Side-chain requirements for a minibinder to an MpsC domain

A surface that mixes exposed hydrocarbon with charged and polar groups poses a problem of placement. A binder must cover the nonpolar side chains without stripping water from polar groups that it cannot pair. The largely helical site considered here is of this kind, with leucines and isoleucines lying among lysines, asparagines and glutamates. It belongs to the Na+-translocating membrane potential-generating system MpsC domain-containing protein from the Patescibacteria group.

The target sequence, which may be one domain of the protein, is: MKFKLDRIRTKGQVEDLIAKEVTKFYLKTLGVGPRESQVYILEDMVVVRLKGQLLPIERNLLALSNKKGIELVKNIRQALHEITTKKLSTLMKKISGHAVISSHSDISTKTGERVEIFVLDTDYEKELKLKFSDSQP

The starting design is a helical minibinder of 87 residues: HLSRAEREFQRREHALLRKTLAQLGRFVYNLIRRDPEAGEIFLRHTARAIQDNLDIVAGDDQGDLSAEERRDMRFLLRVVREELARQ

The two are predicted to dock like this:
């Protein structure tokens, strides 16, 4: 997979690219993509907010109110985390050019919103601002 | 002693659990076809989760599975383990 990042890009353009590629990843791998993706590059972090229904099983598990579904919910979240961590980290490296040194994820039991945070090995926000400034005469 | 409202709530929760187990089976089937590596990871977690649910003992568990629910879970566990062996 090739990305068009050999040109100078604003932080916002990179955030939009990441949001599109993350949506494609979820659709290709899980068969369901989020209804909305928001990406923020903040210092050395890439924060990804995914909104909407990702999986019908997740919706049904969130509706269970007692112990019968507890281990199934735990299984789904652990499995999704394991499936996505390496592949999305690889995607972040391909887009940013920087290694992911840690990642964190969670899902809101109230809203179903998923948040993923990828910590890079450099201050990517500063890098993008400097590259853009250097491209201005 | 369960009230009428409590019995109806338990029936709804049981029906949702059964629906979720069926959806889990269909999800795993489709995932394996799209991404066999992801499918294998999901199967491993599913087998562990089902086994953990079956291991919950009555003394510590106020949401004991019915005999039919346990049978459904054991059947799904057998299917998941057979698929893992094929991977």
């Amino acid at each position: 997979m090739k990305f068009k990042l050999d040109r100078i890009r604003t932080k916002g353009q990179v955030e939009d690219l990441i949001a599109k590629e993350v949506t494609k990843f979820y659709l290709k791998t899980l068969g369901v993509g989020p209804r909305e993706s928001q990406v923020y590059i903040l210092e050395d972090m890439v924060v990804v907010r995914l909104k909407g229904q990702l999986l019908p099983i997740e919706r049904n598990l969130l509706a269970l109110s007692n112990k019968k579904g507890i281990e199934l919910v735990k299984n789904i979240r652990q499995a999704l985390h394991e499936i996505t961590t390496k592949k999305l980290s690889t995607l972040m490296k391909k887009i940013s050019g920087h290694a992911v040194i840690s990642s964190h994820s969670d899902i809101s039991t109230k809203t179903g919103e998923r948040v993923e945070i990828f910590v890079l090995d450099t201050d990517y926000e500063k890098e993008l601002k400097l590259k853009f400034s250097d491209s201005q005469p | 002693h369960l009230s009428r409202a409590e019995r109806e709530f338990q029936r709804r929760e049981h029906a949702l659990l059964r629906k979720t187990l069926a959806q889990l089976g269909r999800f795993v089937y489709n995932l394996i076809r799209r991404d066999p590596e992801a499918g294998e990871i999901f199967l491993r977690h599913t087998a562990r989760a089902i086994q953990d649910n079956l291991d919950i003992v009555a003394g510590d568990d106020q949401g004991d599975l019915s005999a039919e629910e346990r049978r459904d879970m054991r059947f799904l566990l057998r299917v998941v383990r057979e698929e893992l062996a094929r991977q």

No experiment underlies what follows, and both the structures and the binding effects are computational predictions. Each mutant is made from, and compared with, the best design so far, called the reference. Target residues are always marked as such, and all others belong to the binder.

1. L16A underperforms the starting design in silico. In helix 1, L16 rests against target N60, A63 and L64, a surface that the methyl group of alanine is probably too short to cover. The mutant cannot be placed on the target with confidence, so its contacts are unknown, and leucine stays.

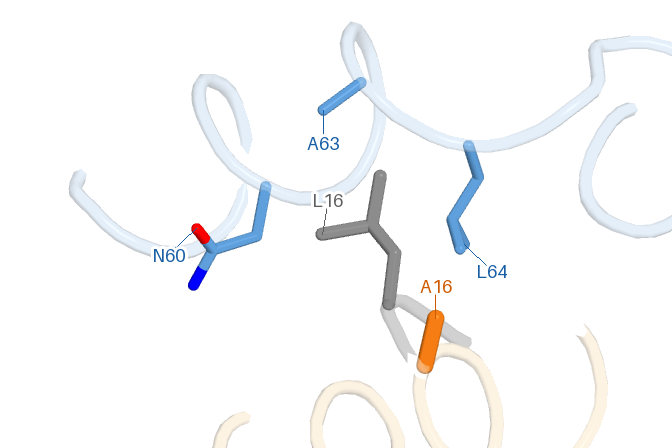
L16A beside target N60, A63 and L64, with the old side chain in gray, the new one in orange and target residues in blue. Only one of the repeated predictions is pictured each time, with dashes for its possible hydrogen bonds; the discussion ignores those that don't recur across predictions.

2. With L17Y, predicted affinity decreases. L17, also in helix 1, only grazes target L64 and L72. The larger, hydroxyl-bearing ring may not fit the space beside these leucines, although the mutant yields no reliable complex in which to check this. The mutation is discarded.

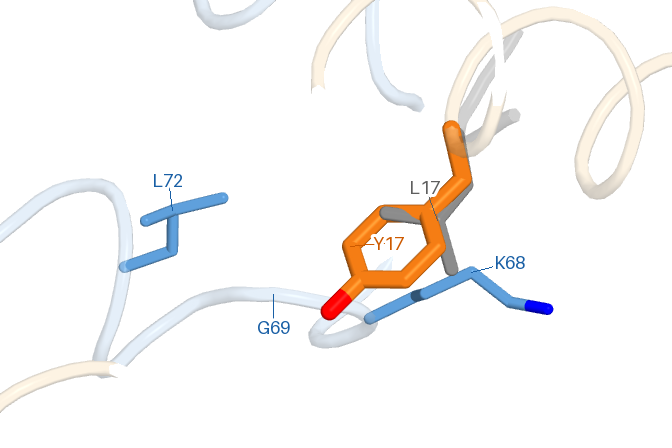
L17Y with target K68, G69 and L72.

3. Q23M scores far above the reference. The helix 1 glutamine hydrogen-bonds to target N60, whereas methionine lies against target P56 and I57. A flexible nonpolar chain suits this patch, and covering it is plausibly worth more than a hydrogen bond for which water competes. Along the helix, T20 gains contact with target I57, and F9 and E13 settle against target S65, while L16 leaves target A63. This mutant becomes the reference.

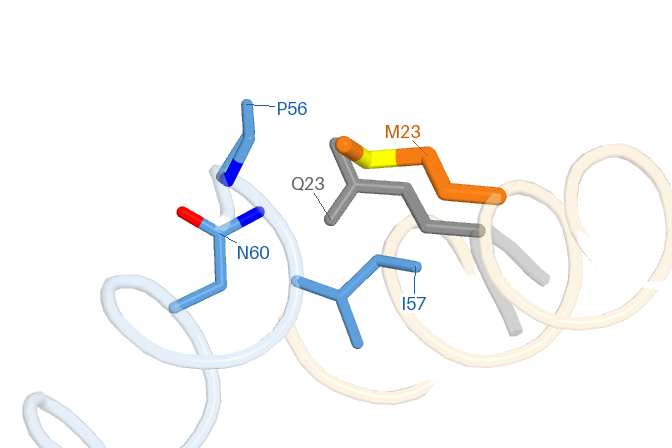
Q23M with target P56, I57 and N60.

4. Predicted affinity is much lower for L16R. Leucine touches target N60 and L64; arginine keeps the latter but trades the former for target A63. Neighboring contacts also rearrange, with F9 and E13 no longer packed against target S65. Taken with L16A, this suggests that the position needs nonpolar bulk, and L16 is retained.

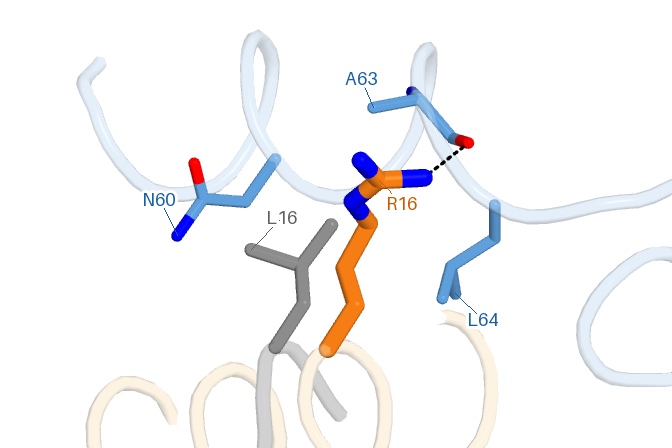
L16R with target N60, A63 and L64.

5. N53L outperforms the reference in silico. The helix 2 asparagine scarcely reaches target K68, E71 and L72, but leucine fits against target K68 and L72, presumably using the hydrocarbon stem of the lysine as a nonpolar surface. T46 also comes to lie on target L72, N75 and I76. The E13 salt bridge to target K68 is lost, as is the packing of H45 and A49 against target N75. N53L is carried forward.

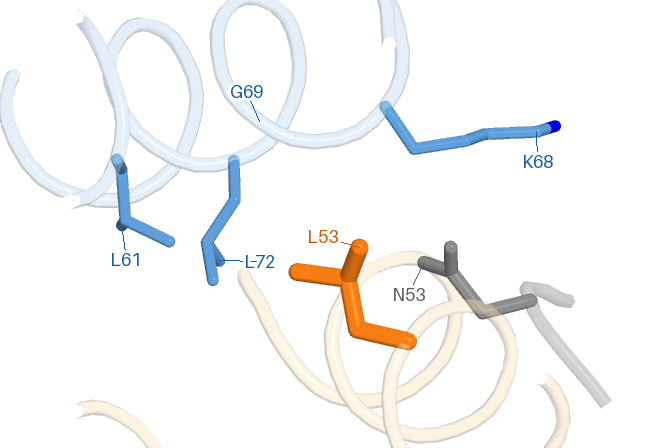
N53L with target L61, K68, G69 and L72, the old binder superimposed on the new pose.

6. H45K leaves predicted affinity essentially unchanged. In helix 2, H45 contacts target Q78 and A79 and hydrogen-bonds to target E82 and, through its backbone, to target N75. Lysine keeps target A79 and forms a salt bridge with target E82 but gives up the rest. Gain and loss may cancel, and the reference stands.

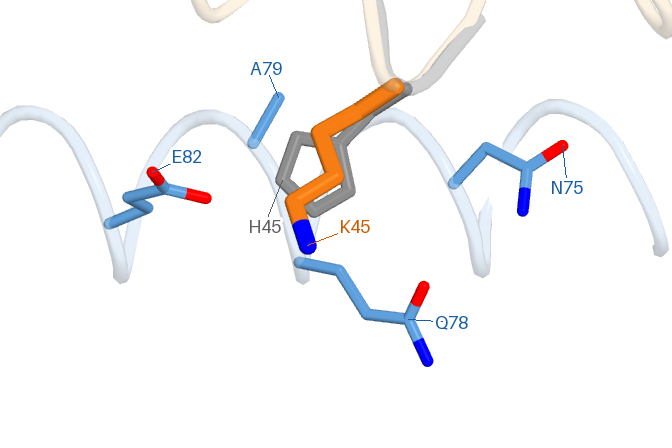
H45K with target N75, Q78, A79 and E82.

7. A67E scores about level with the reference. Neither alanine nor glutamate makes a persistent target contact from this helix 3 position, which is consistent with the added charge mattering little. The mutant is not adopted.

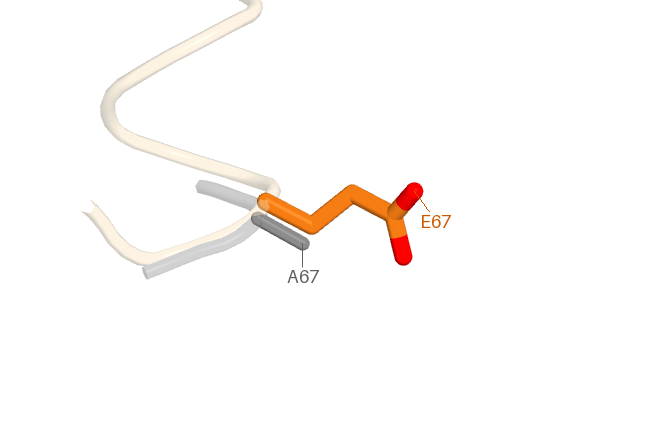
A67E, with no target residue near enough to be drawn.

8. F42Y+L53V+I56T underperforms severely in silico. All three positions are in helix 2, where F42 covers target I76, A79 and L80, L53 meets target K68 and L72, and I56 just brushes target N66. The mutations add a hydroxyl at a nonpolar patch, shorten a packing side chain and make a peripheral one more polar. Any of these could contribute, and no dependable pose emerges to distinguish them. All are dropped.

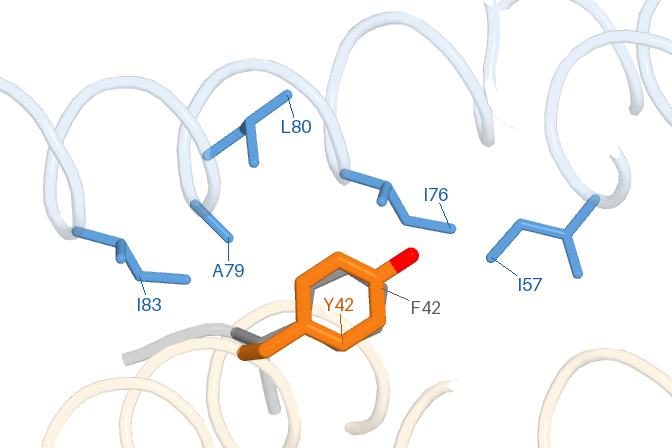
F42Y with target I57, I76, A79, L80 and I83.

9. For H45K+A67E+L77R, predicted affinity increases. K45 again touches target A79 and replaces the histidine's hydrogen bond to target E82 with a salt bridge. Positions 67 and 77, in helix 3, have no lasting target contact before or after. Elsewhere, R34 gains a hydrogen bond to the backbone of target K28, and M23 leaves target P56. Since H45K and A67E are each neutral alone, the gain may come from L77R or from the combination; the contacts do not settle which. All three enter the reference.

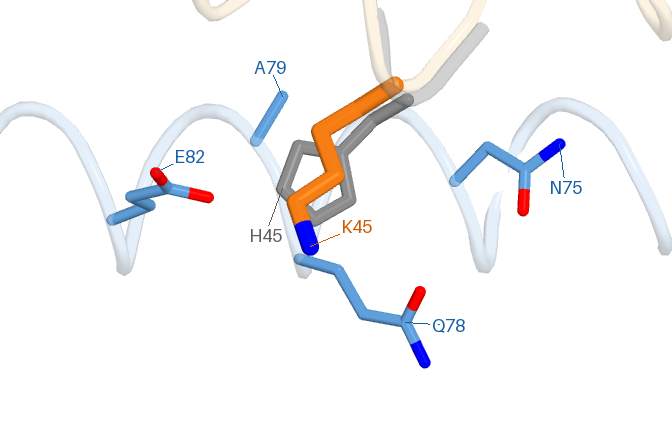
H45K with target N75, Q78, A79 and E82.

10. R34L+T46S+A49M scores far below the reference. In helix 1, R34 bonds to the backbone of target K28 and touches target T29, whereas leucine, whose side chain cannot hydrogen-bond, meets target I83. In helix 2, serine exchanges the threonine's packing against target L72, N75 and I76 for a hydrogen bond to target N75, and M49 reaches beyond target L72 to target K68 and E71. T20 also loses its hydrogen bond to target N60. The new contacts apparently fail to repay the losses, but no single mutation can be blamed, and none is kept.

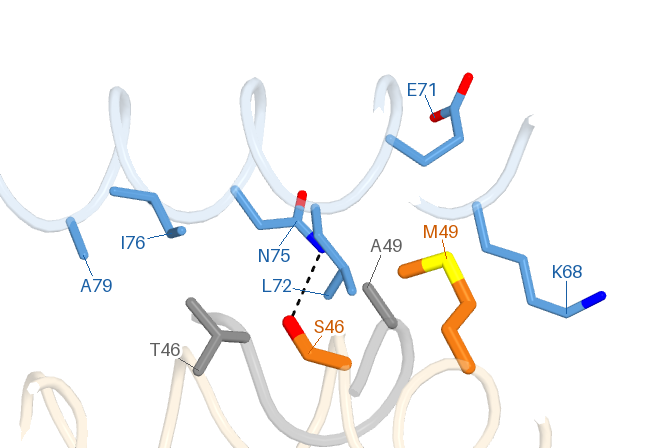
A49M and T46S with target K68, E71, L72, N75, I76 and A79.

11. K19R+A49P+D52E performs much like the reference in silico. Position 19 in helix 1 forms no stable target contact with either side chain. Proline keeps the contact with target L72 and adds target N75, though it usually strains a helix. In helix 2, E52 preserves the aspartate's packing and salt bridge with target K68 but brings its charge near the like charge of target E71. These effects may be small or may offset one another, and the reference is unchanged.

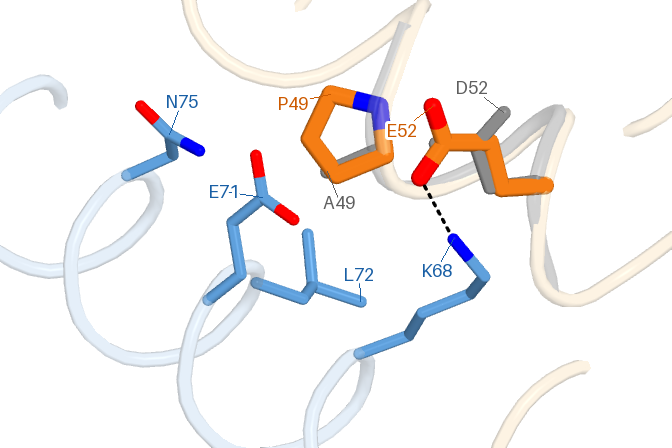
D52E and A49P with target K68, E71, L72 and N75.

12. Predicted affinity is lower with F27Y+E40A+E67A. In helix 1, tyrosine retains the phenylalanine's contact with target L55 and adds target I57, while positions 40 and 67 make no sustained contact. The R34 hydrogen bond moves from the backbone of target K28 to that of target T29. A hydroxyl among aliphatic groups could be costly, as could the change in surface charge, but the contacts give no clear explanation. The mutant is set aside.

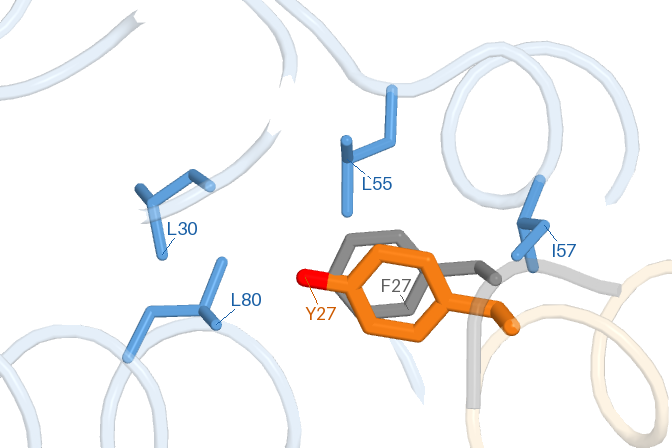
F27Y with target L30, L55, I57 and L80.

13. R34T scores below the reference. Arginine reaches the backbone of target K28 and lies along target T29, while threonine holds no target residue steadily. M23 picks up target P56 and F27 picks up target I57, evidently without compensating. A long hydrogen-bond donor seems to be preferred here, a reading that also fits the mutant containing R34L, and R34 stays.

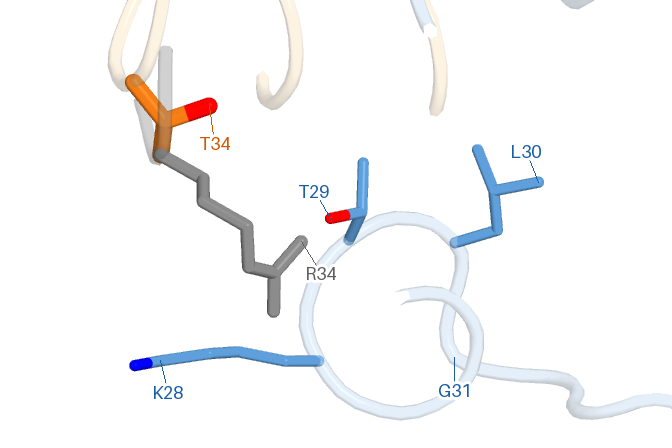
R34T with target K28, T29, L30 and G31.

14. With E13L+D35Y+D52L, predicted affinity decreases sharply. L13 in helix 1 still touches target L64 but lacks the glutamate's hydrogen bonds to the backbone and side chain of target S65. In the loop after helix 1, Y35 rests on target I83 in place of the aspartate's salt bridge to target K87. L52 stays against target K68 but cannot pair with its charge. Each mutation removes a matched polar interaction, so their shares cannot be separated here, and all are rejected.

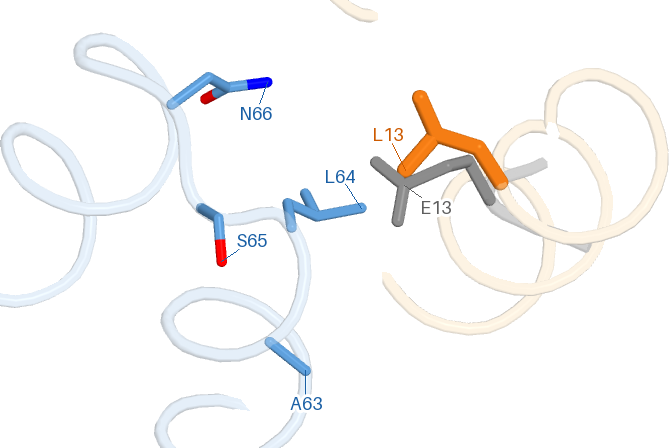
E13L with target A63, L64, S65 and N66.

15. R44P underperforms in silico. The arginine forms a salt bridge with target E82, whereas proline makes no regular contact, and R34 also loses its bond to the backbone of target K28. Because proline lacks a backbone amide hydrogen, distortion of helix 2 may matter alongside the missing ion pair. Arginine is retained.

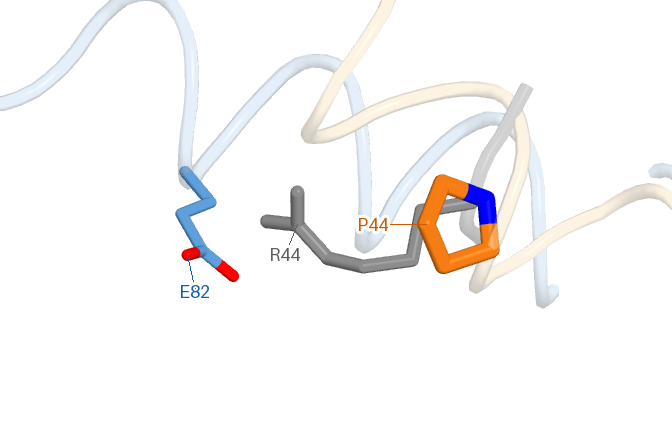
R44P with target E82.

16. D35Y alone scores far below the reference. The salt bridge to target K87 again gives way to contact with target I83. Helix 1 contacts shift as well: some are gained, but F9, E13 and T20 part from target S65, L64 and I57, respectively. This mutation is thus sufficient for a large decline like that of mutant 14, probably because the ion pair is lost or the bulky ring reseats the binder. D35 remains.

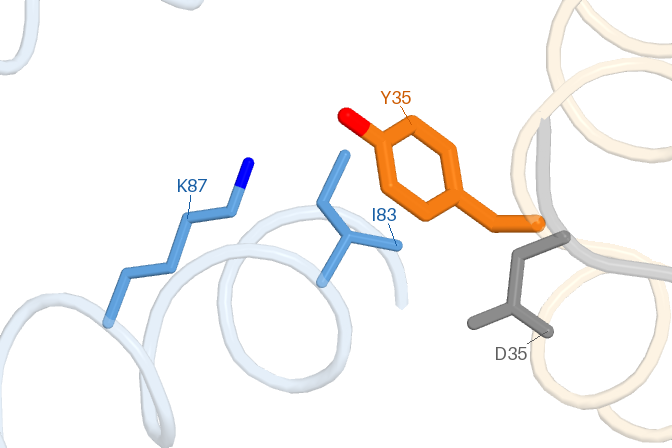
D35Y with target I83 and K87, the old binder superimposed on the new pose.

17. Predicted affinity holds roughly steady with A49K. Lysine maintains the alanine's contact with target L72 and also touches target E71, though without a salt bridge. The position appears to have room for a longer chain but to gain little from it, and the reference keeps alanine.

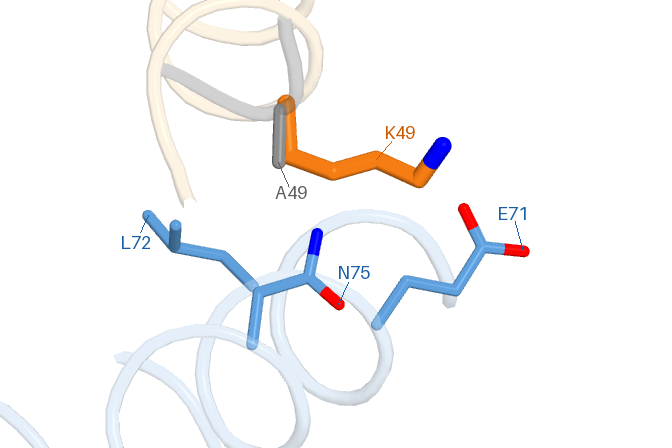
A49K with target E71, L72 and N75.

18. E13T+D52Y+L53E has lower predicted affinity than the reference. T13 touches target L64 without hydrogen-bonding to target S65, and Y52 lies against target K68 without the salt bridge. E53 hydrogen-bonds to the backbone of target G69 instead of packing against target K68 and L72, and T46 also loses target L72. Lost polar pairing and a charge at a nonpolar position are both plausible causes. None of the mutations is carried forward.

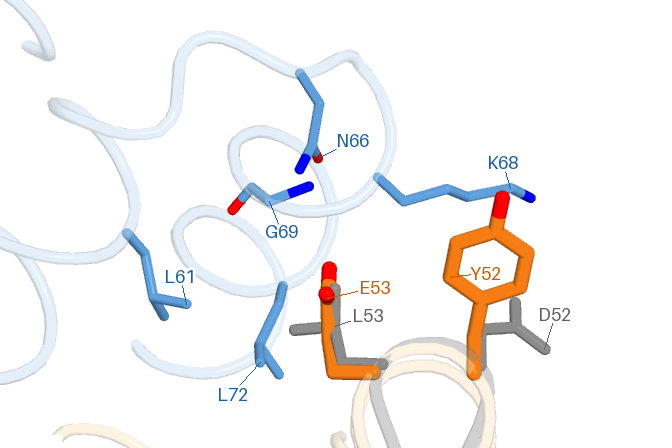
L53E and D52Y with target L61, N66, K68, G69 and L72.

The best design overall is mutant 9, which carries Q23M+H45K+N53L+A67E+L77R and has a confidently modelled interface. Its predicted affinity is far higher than that of the starting design, and its sequence is: HLSRAEREFQRREHALLRKTLAMLGRFVYNLIRRDPEAGEIFLRKTARAIQDLLDIVAGDDQGDLSEEERRDMRFLRRVVREELARQ

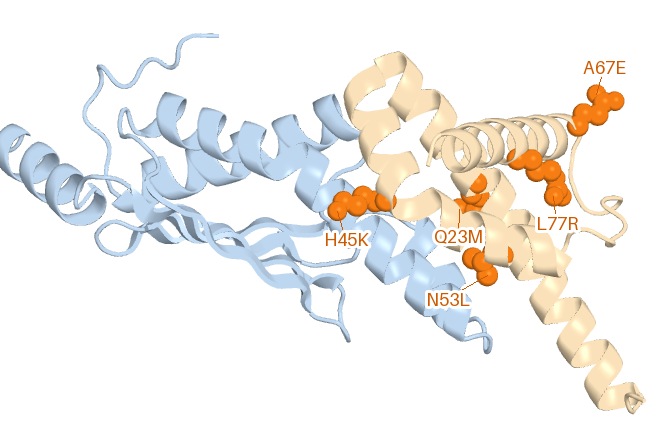
The final complex, with the target in pale blue, the binder in pale orange and the side chains that differ from the start as orange spheres.

For this target, the predictions favor a largely nonpolar face carried on two helices. On helix 1, they favor leucine at position 16 against target N60 and L64, and methionine at 23 against target I57. On helix 2, they favor leucine at 53 against target K68 and L72. The modelled face also includes T20 and L24 on target I57, F27 on target L55, F42 on target I76, A79, L80 and I83, and T46 and I50 on target L72, although none of these is tested alone. Position 49 appears comparatively permissive.

Around this face, the predictions favor polar side chains matched to their partners: aspartate at 35 for target K87, arginine at 34 for the backbone of target K28, and arginine at 44 for target E82. With support only from combined mutations, they also favor glutamate at 13 for target S65, an acid at 52 for target K68, and K45 at target E82 together with E67 and R77 off the interface. They disfavor a small or charged residue at 16, proline at 44 and, less certainly, added polar groups at 27, 42 and 53. They weigh heavily against exchanging the salt-bridging aspartate at 35 for a bulky ring, even one that finds nonpolar surface to touch.